The target was the U5 small nuclear ribonucleoprotein 40 kDa protein, represented by this sequence: MIFSGGIDNVIKGWDVRKLDVSMLLTGHTDTVTGLSVSPDGSFLLSNAMDNTLRMWDIRPFAPTERCMKVFVGHQHTFEKNMLRCAWSSDGRRITCGSGDRYVHVWDVSTRQLVYKLPGHTASVNETAFHPREPILLSVGSDKKIFLGEILPSY

The starting design was a 69-residue minibinder: MIKTDKETIEFAKRVIKRALPELKEKKLEPLIKKDDNLFYVFPPGSNKKAEEGKGYDLIIKVEFVNWNQ

Predicted structure:
Amino acid sequence: MIFSGGIDNVIKGWDVRKLDVSMLLTGHTDTVTGLSVSPDGSFLLSNAMDNTLRMWDIRPFAPTERCMKVFVGHQHTFEKNMLRCAWSSDGRRITCGSGDRYVHVWDVSTRQLVYKLPGHTASVNETAFHPREPILLSVGSDKKIFLGEILPSY
Amino acid sequence: MIKTDKETIEFAKRVIKRALPELKEKKLEPLIKKDDNLFYVFPPGSNKKAEEGKGYDLIIKVEFVNWNQ
């Protein structure tokens, strides 16, 4: 299954064999800018210009409500940049870029913002977790790319 | 300190190609400068000149940071 989202605020799940829509995920109130499937394939993370990340249950036998969690604290700017989002390899953390120039990281289970990481001087467009180490890579509109540790060194 | 092992370099190359779609089909070659806590990634055909700091078509600088301060 392939997912798409955009200016109609709706995320569509596509059956690739039939090339038709098999799932609709509604709840965002502005343009969807980023999508990421969880490592186990059970959940979809979406980022939108309504300044929310949403976690959706995308399993075939999900109950009545698919939107499981909402994460806040980041922001999109007037530039309406396409801010991406990602899962950690163990599925316990999520990250996204932000127009406020910080990399944001949340704990999935608590929905708590656990890191707000400085360095960029413009919007952070892409962030991703290292597959094994507590390391993030971030790409900003400031033409900078950081590879950085997020664990205490003491 | 971030170790510049093979897995970390391949991780960086993968995300950079996704973030910069003009590089999607290009092979990226790393150049690591130990004393500057950074490495460069560049398309094929420019790697001979990465060490000289001139004549490159495209150089992508990756900066190491410690966000634990």

The site comprised target strands spanning Glu126 to Phe129, Ile135 to Gly140 and Lys144 to Glu149, together with Leu117 and neighboring loops. The binder's first helix lay across a largely nonpolar surface that included target Ala128, Leu137 and Val139, while its third strand paired with the target backbone from Ile145 to Glu149. Every residue named here with a number above 69 belongs to the target. All structures and binding outcomes came from computational prediction, not from measurement.

Round 1 changed binder Arg18 to Glu and Asn47 to Lys, and the predicted effect was positive. On the first helix, Arg18 had formed a salt bridge with target Glu126 but also sat near the like charge of Arg84. Glu18 gave up both interactions and placed its own negative charge near Glu126, while binder Ala19 gained a backbone hydrogen bond to that residue. Loop position 47 made no lasting contact in either form. The new hydrogen bond and relief from Arg84 may have outweighed the lost salt bridge. Both mutations entered the parent sequence, the best design so far and the basis for the next round.

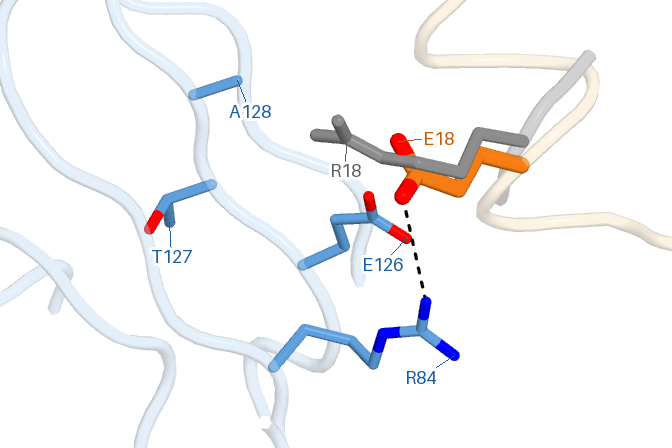
Arg18 to Glu near target Arg84 and Glu126, with the old side chain in gray, the new one in orange and target residues in blue. Here and below, any dashes link polar atoms that lie close in one sampled model; only those that persist from model to model count as bonds in the text.

In round 2, Phe11 to Trp and Lys61 to Arg had a strongly negative predicted effect. Phe11, on the first helix, had packed against target Ala128 through Pro131, Leu137 and Leu147. Tryptophan kept these contacts, reached Ile135 and hydrogen-bonded to the Phe129 backbone. However, binder Glu7 lost its packing against His130 and Pro131, and Val15 against Glu126, suggesting that the larger ring disturbed the helix's fit. Strand position 61 only grazed Ile145 with either side chain.

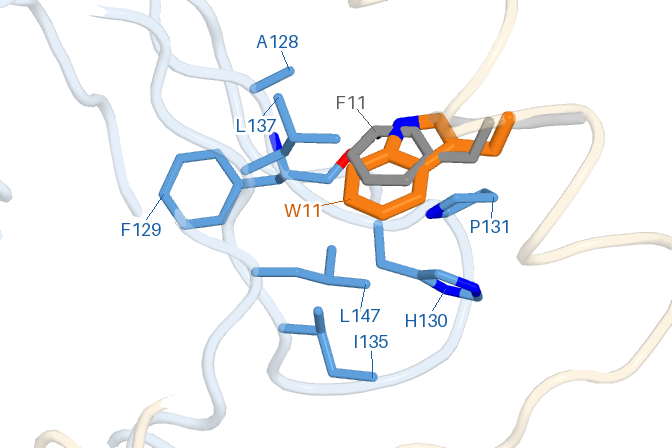
Phe11 to Trp among target Ala128 to Pro131, Ile135, Leu137 and Leu147.

Round 3 combined Phe11 to Ile with Phe64 to Ser. The predicted effect was strongly negative, and the binder could not be placed reliably. Both rings had rested against target Leu147, one from the helix and one from the third strand. A shorter, branched isoleucine and a small, polar serine would cover less of that nonpolar surface, although either could have caused the decline.

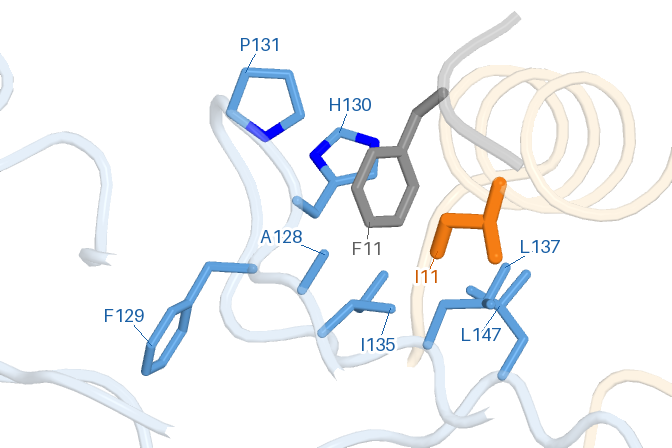
Phe11 to Ile, overlaid on the parent pose, near target Ala128 to Pro131, Leu137 and Leu147.

Ile2 to Met and Asn66 to Glu followed in round 4, with a large negative predicted effect and no dependable binding arrangement. Ile2, in the N-terminal loop, had packed against target Ile135 and Leu147 through Glu149. Asn66, on the third strand, had just brushed Glu149, so a glutamate there might have introduced charge repulsion.

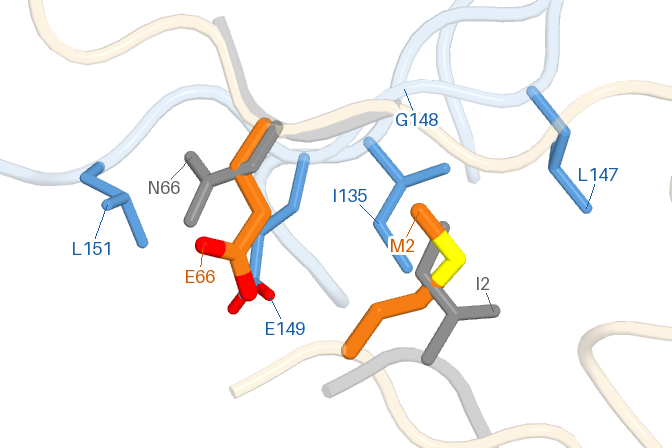
Ile2 to Met and Asn66 to Glu near target Ile135, Leu147 to Glu149 and Leu151.

Round 5 paired Ile2 to Met with Ala12 to Met, and the predicted effect was negative. Met2 retained the contacts of isoleucine. On the helix, Met12 packed against target Leu137 and Leu147, where alanine had only skimmed Leu137. The contacts did not explain the decline. Because Met2 was compatible with a defined pose here, Glu66 may have contributed to the larger loss in round 4.

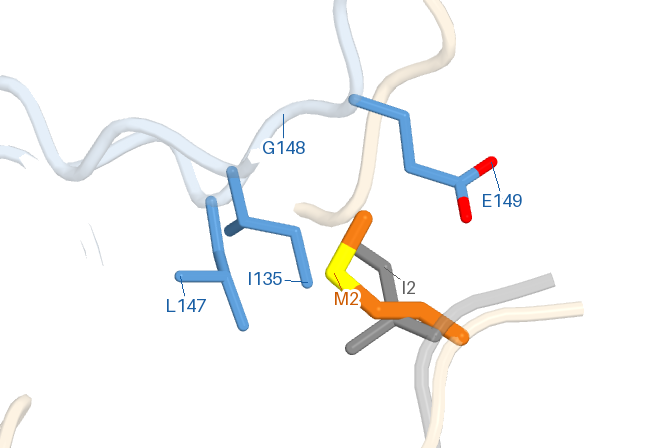
Ile2 to Met beside target Ile135 and Leu147 to Glu149.

For Asn37 to Ile and Asp57 to Glu, in round 6, the predicted effect was strongly positive. Asn37, on the second strand, had made no persistent target contact, and isoleucine only lightly touched Leu147. Position 57, on the third strand, remained without stable contact. A branched, nonpolar residue suits a strand and may have steadied the binder, but so small an interface change could not account for the gain. Both mutations were carried forward.

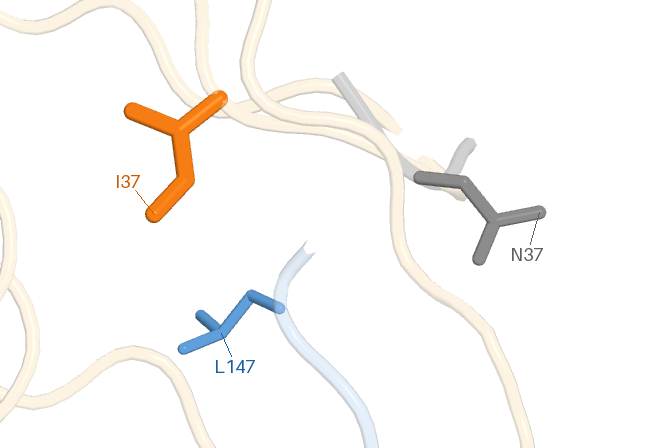
Asn37 to Ile near target Leu147, with the earlier binder overlaid on the new pose.

Round 7 introduced Ala19 to Leu and Ile60 to Val. Their predicted effect was strongly negative, leaving the binder's position uncertain. Ala19, on the helix, had packed against target Glu126 and Val139 while hydrogen-bonding to Glu126 through its backbone, a close approach that may leave little room for leucine. Strand residue Ile60 had only a marginal contact with Ile145, though shortening it could have affected the binder's own packing.

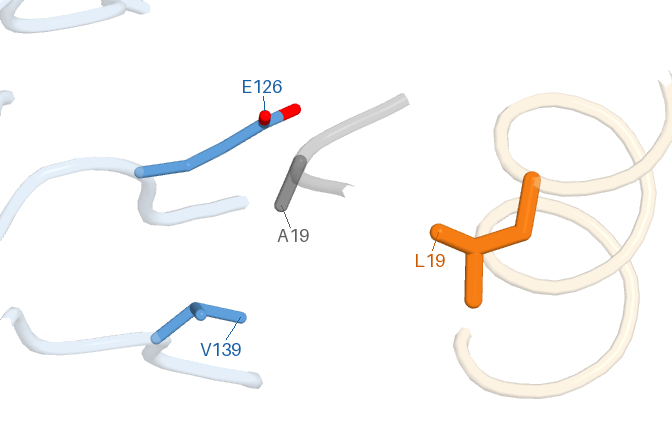
Ala19 to Leu, overlaid on the parent pose, beside target Glu126 and Val139.

Lys61 to Arg and Phe64 to Leu, both on the third strand, gave round 8 a strongly negative predicted effect. No credible pose emerged. Lys61 had scarcely reached target Ile145, whereas Phe64 had packed against Leu147. Leucine preserves nonpolar character but lacks the broad face of a ring, which may have mattered. Arg61, also present in round 2, could not be excluded as a cause.

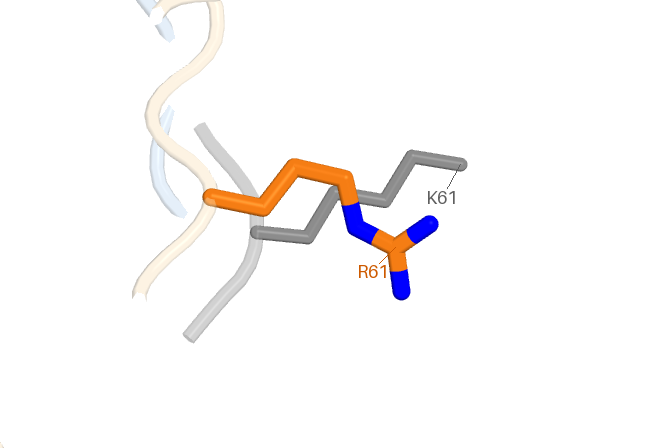
Lys61 to Arg, overlaid on the parent pose, with no target residue close enough to be drawn.

In round 9, the predicted effect of Asp5 to Ser and Ala19 to Glu was strongly negative. Loop position 5 had no sustained contact before or after. Glu19 still packed against target Glu126 and Val139, but lost the backbone hydrogen bond and brought a like charge close to Glu126. Together with round 7, this suggested that position 19 suited a small, uncharged side chain.

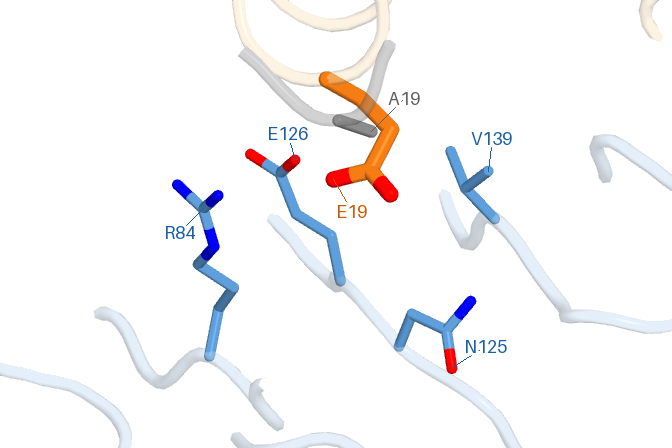
Ala19 to Glu near target Arg84, Asn125, Glu126 and Val139.

Round 10 changed Met1 to His and Trp67 to Tyr, at opposite ends of the binder. The predicted effect was strongly negative, and no reliable complex was obtained. Met1 had bonded to target Glu149 only through its backbone. Trp67 had packed against Leu117, Leu136, Phe146, Gly148 and Ile150, and hydrogen-bonded to the backbones of Pro118 and Glu149. Tyrosine's smaller ring probably could not reproduce that combination of burial and bonding.

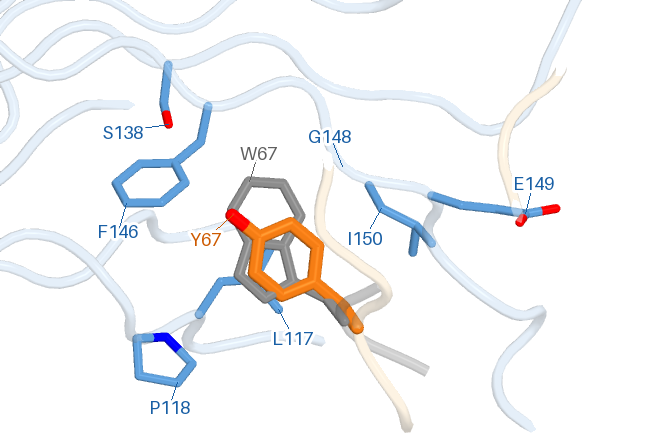
Trp67 to Tyr near target Leu117, Pro118, Phe146, Gly148 and Ile150.

With Glu18 to Val and Val65 to Gln, round 11 produced a large negative predicted effect. Val18 removed the like charge beside target Glu126 but made little contact with it. Val65 had packed against Phe146 and paired with the Leu147 and Glu149 backbones, whereas Gln65 merely brushed Leu151. The binder shifted, losing the Ala19 hydrogen bond, Val15 packing against Glu126 and Asn68 packing against Ile150. A flexible, polar residue seemed poorly suited to holding this strand in place.

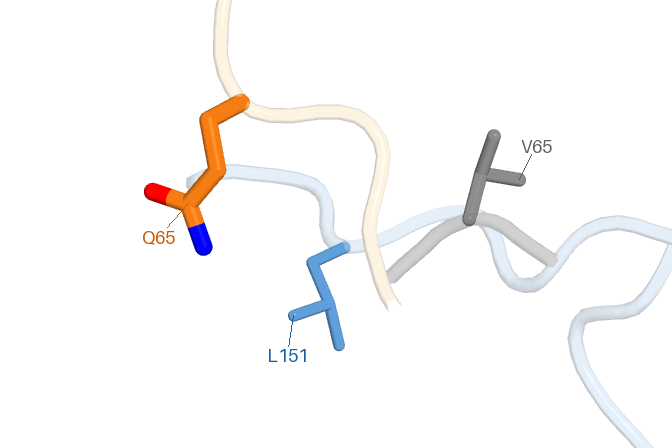
Val65 to Gln near target Leu151, with the earlier binder overlaid on the new pose.

Round 12 tested Glu18 to Gln and Phe64 to Arg, for which the predicted effect was negative. Gln18 replaced charge repulsion with a hydrogen bond to target Glu126, yet binder Val15 and Ala19 lost their packing and hydrogen bond to that residue, respectively, as in round 11. Arg64 kept only a faint contact with Leu147. Losing the ring's packing and the helix contacts may have outweighed the new bond.

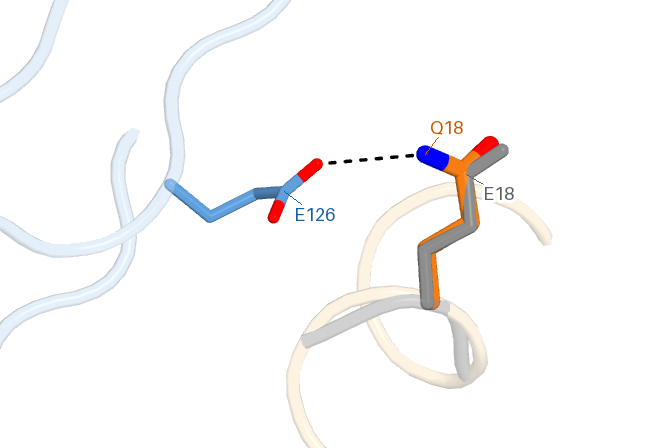
Glu18 to Gln beside target Glu126.

Phe11 to Ile returned in round 13 alongside Glu63 to Gln, with a strongly negative predicted effect and an unresolved pose. Strand residue Glu63 had formed a salt bridge with target Lys144, packed against Phe146 and paired with the Ile145 and Leu147 backbones. Glutamine could in principle preserve the pairing, but not the salt bridge. The resemblance to round 3 pointed toward loss of the Phe11 ring, without isolating it.

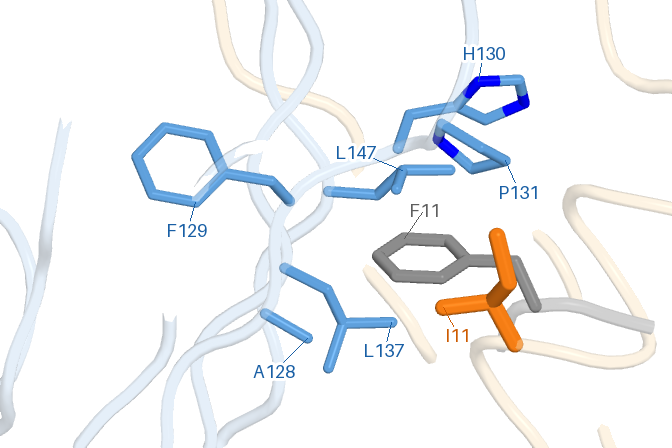
Phe11 to Ile near target Ala128 to Pro131, Leu137 and Leu147.

Round 14 brought Leu20 to Tyr and Glu29 to Asp, and the predicted effect was positive. Leu20, in the loop after the first helix, had made no lasting target contact. Tyr20 packed against Val139, although binder Ala19 ceased packing against Glu126. Position 29, on the first strand, stayed out of steady contact. The ring plausibly helped by covering the nonpolar edge of the site, and both mutations joined the parent sequence.

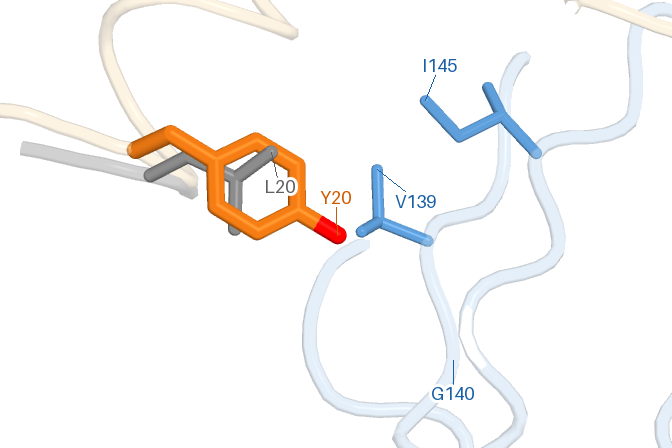
Leu20 to Tyr near target Val139, Gly140 and Ile145.

The predicted effect of Ile60 to Gly and Val62 to Leu in round 15 was strongly negative. Gly60 grazed target Lys143 as well as Ile145. Val62 had packed against Ile145 and Leu147, but leucine kept only Ile145. Binder Ala19 regained packing against Glu126, while Glu63 lost its Lys144 salt bridge and Glu7 its packing against Pro131. Replacing two beta-branched residues, which favor strands, may have loosened the third strand.

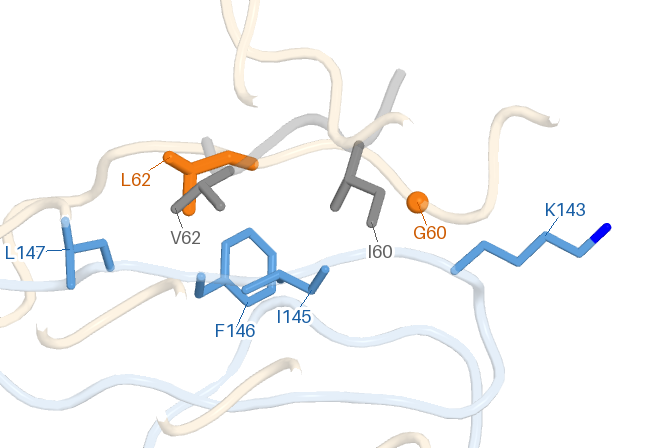
Val62 to Leu and Ile60 to Gly beside target Lys143 and Ile145 to Leu147.

In round 16, Thr8 to Asn and Trp67 to Lys had a strongly negative predicted effect, and the binder found no convincing position. Thr8, on the helix, had both packed against and hydrogen-bonded to target His130. Lysine would put a flexible, charged chain where tryptophan had filled a largely nonpolar pocket. As in round 10, losing the indole ring was a likely contributor.

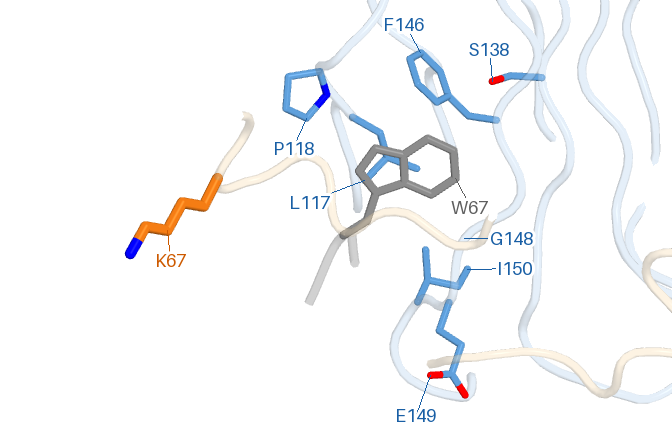
Trp67 to Lys, overlaid on the parent pose, near target Leu117, Pro118, Phe146 and Ile150.

Round 17 added hydroxyl groups through Phe11 to Tyr and Phe64 to Tyr. The predicted effect was negative. Tyr11 kept its packing and hydrogen-bonded to the backbones of target Ala128, His130 and Leu137. Tyr64 exchanged packing against Leu147 for packing and a hydrogen bond with Glu149, to which binder Ile2 also gained a backbone bond. The added bonds may not have repaid the cost of burying polar groups and withdrawing a ring from Leu147.

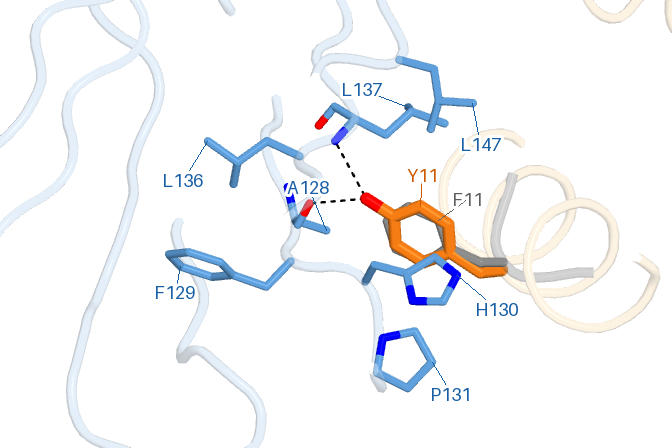
Phe11 to Tyr among target Ala128 to Pro131, Leu136, Leu137 and Leu147.

Lys61 to Leu and Glu63 to Ala, in round 18, had a large negative predicted effect, with no trustworthy pose. Lys61 had been only peripheral to target Ile145. Alanine at 63 could not form the Lys144 salt bridge and would offer less surface to Phe146. As in round 13, removal of the glutamate's charge may have contributed.

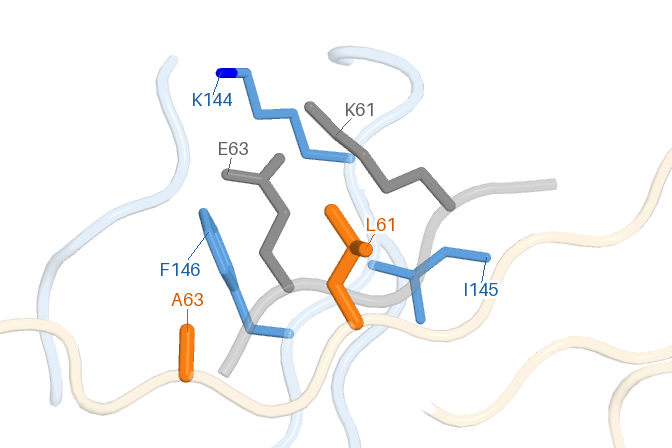
Glu63 to Ala and Lys61 to Leu, overlaid on the parent pose, near target Lys144 to Phe146.

The best design overall was the parent sequence established in round 14: MIKTDKETIEFAKRVIKEAYPELKEKKLDPLIKKDDILFYVFPPGSKKKAEEGKGYELIIKVEFVNWNQ

It carried Arg18 to Glu, Leu20 to Tyr, Glu29 to Asp, Asn37 to Ile, Asn47 to Lys and Asp57 to Glu. Their combined predicted effect was strongly positive relative to the start, and the interface was modelled with confidence.

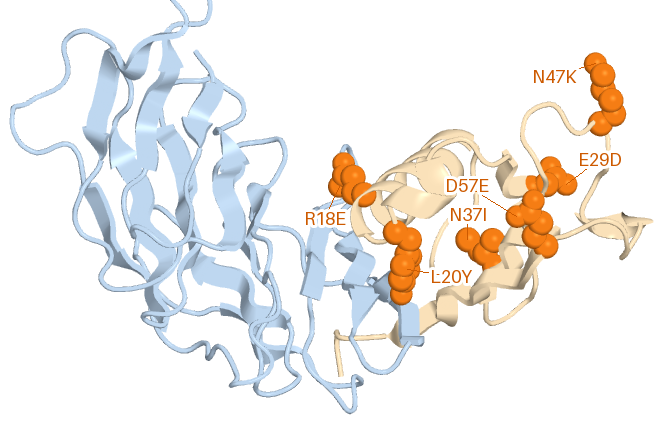
The final complex, with the target in pale blue, the binder in pale orange and side chains that differ from the start as orange spheres.

Because mutations came in pairs, preferences at single positions remained inferences. The predictions favored a nonpolar center, with binder Phe11 against target Ala128 through Pro131 and Leu137, Ile2 and Phe64 against Leu147, and Trp67 in the pocket bounded by Leu117, Leu136 and Phe146. They favored backbone pairing along the third strand, with branched valines at 62 and 65 and an acidic residue at 63 facing target Lys144. Near target Glu126 and Val139, they preferred Glu18, a small Ala19 and an aromatic Tyr20, while the largest predicted gain came with Ile37 and Glu57, outside the main contacts. They disfavored resizing the central rings or making them polar, enlarging position 19, and trading nonpolar packing for extra hydrogen bonds.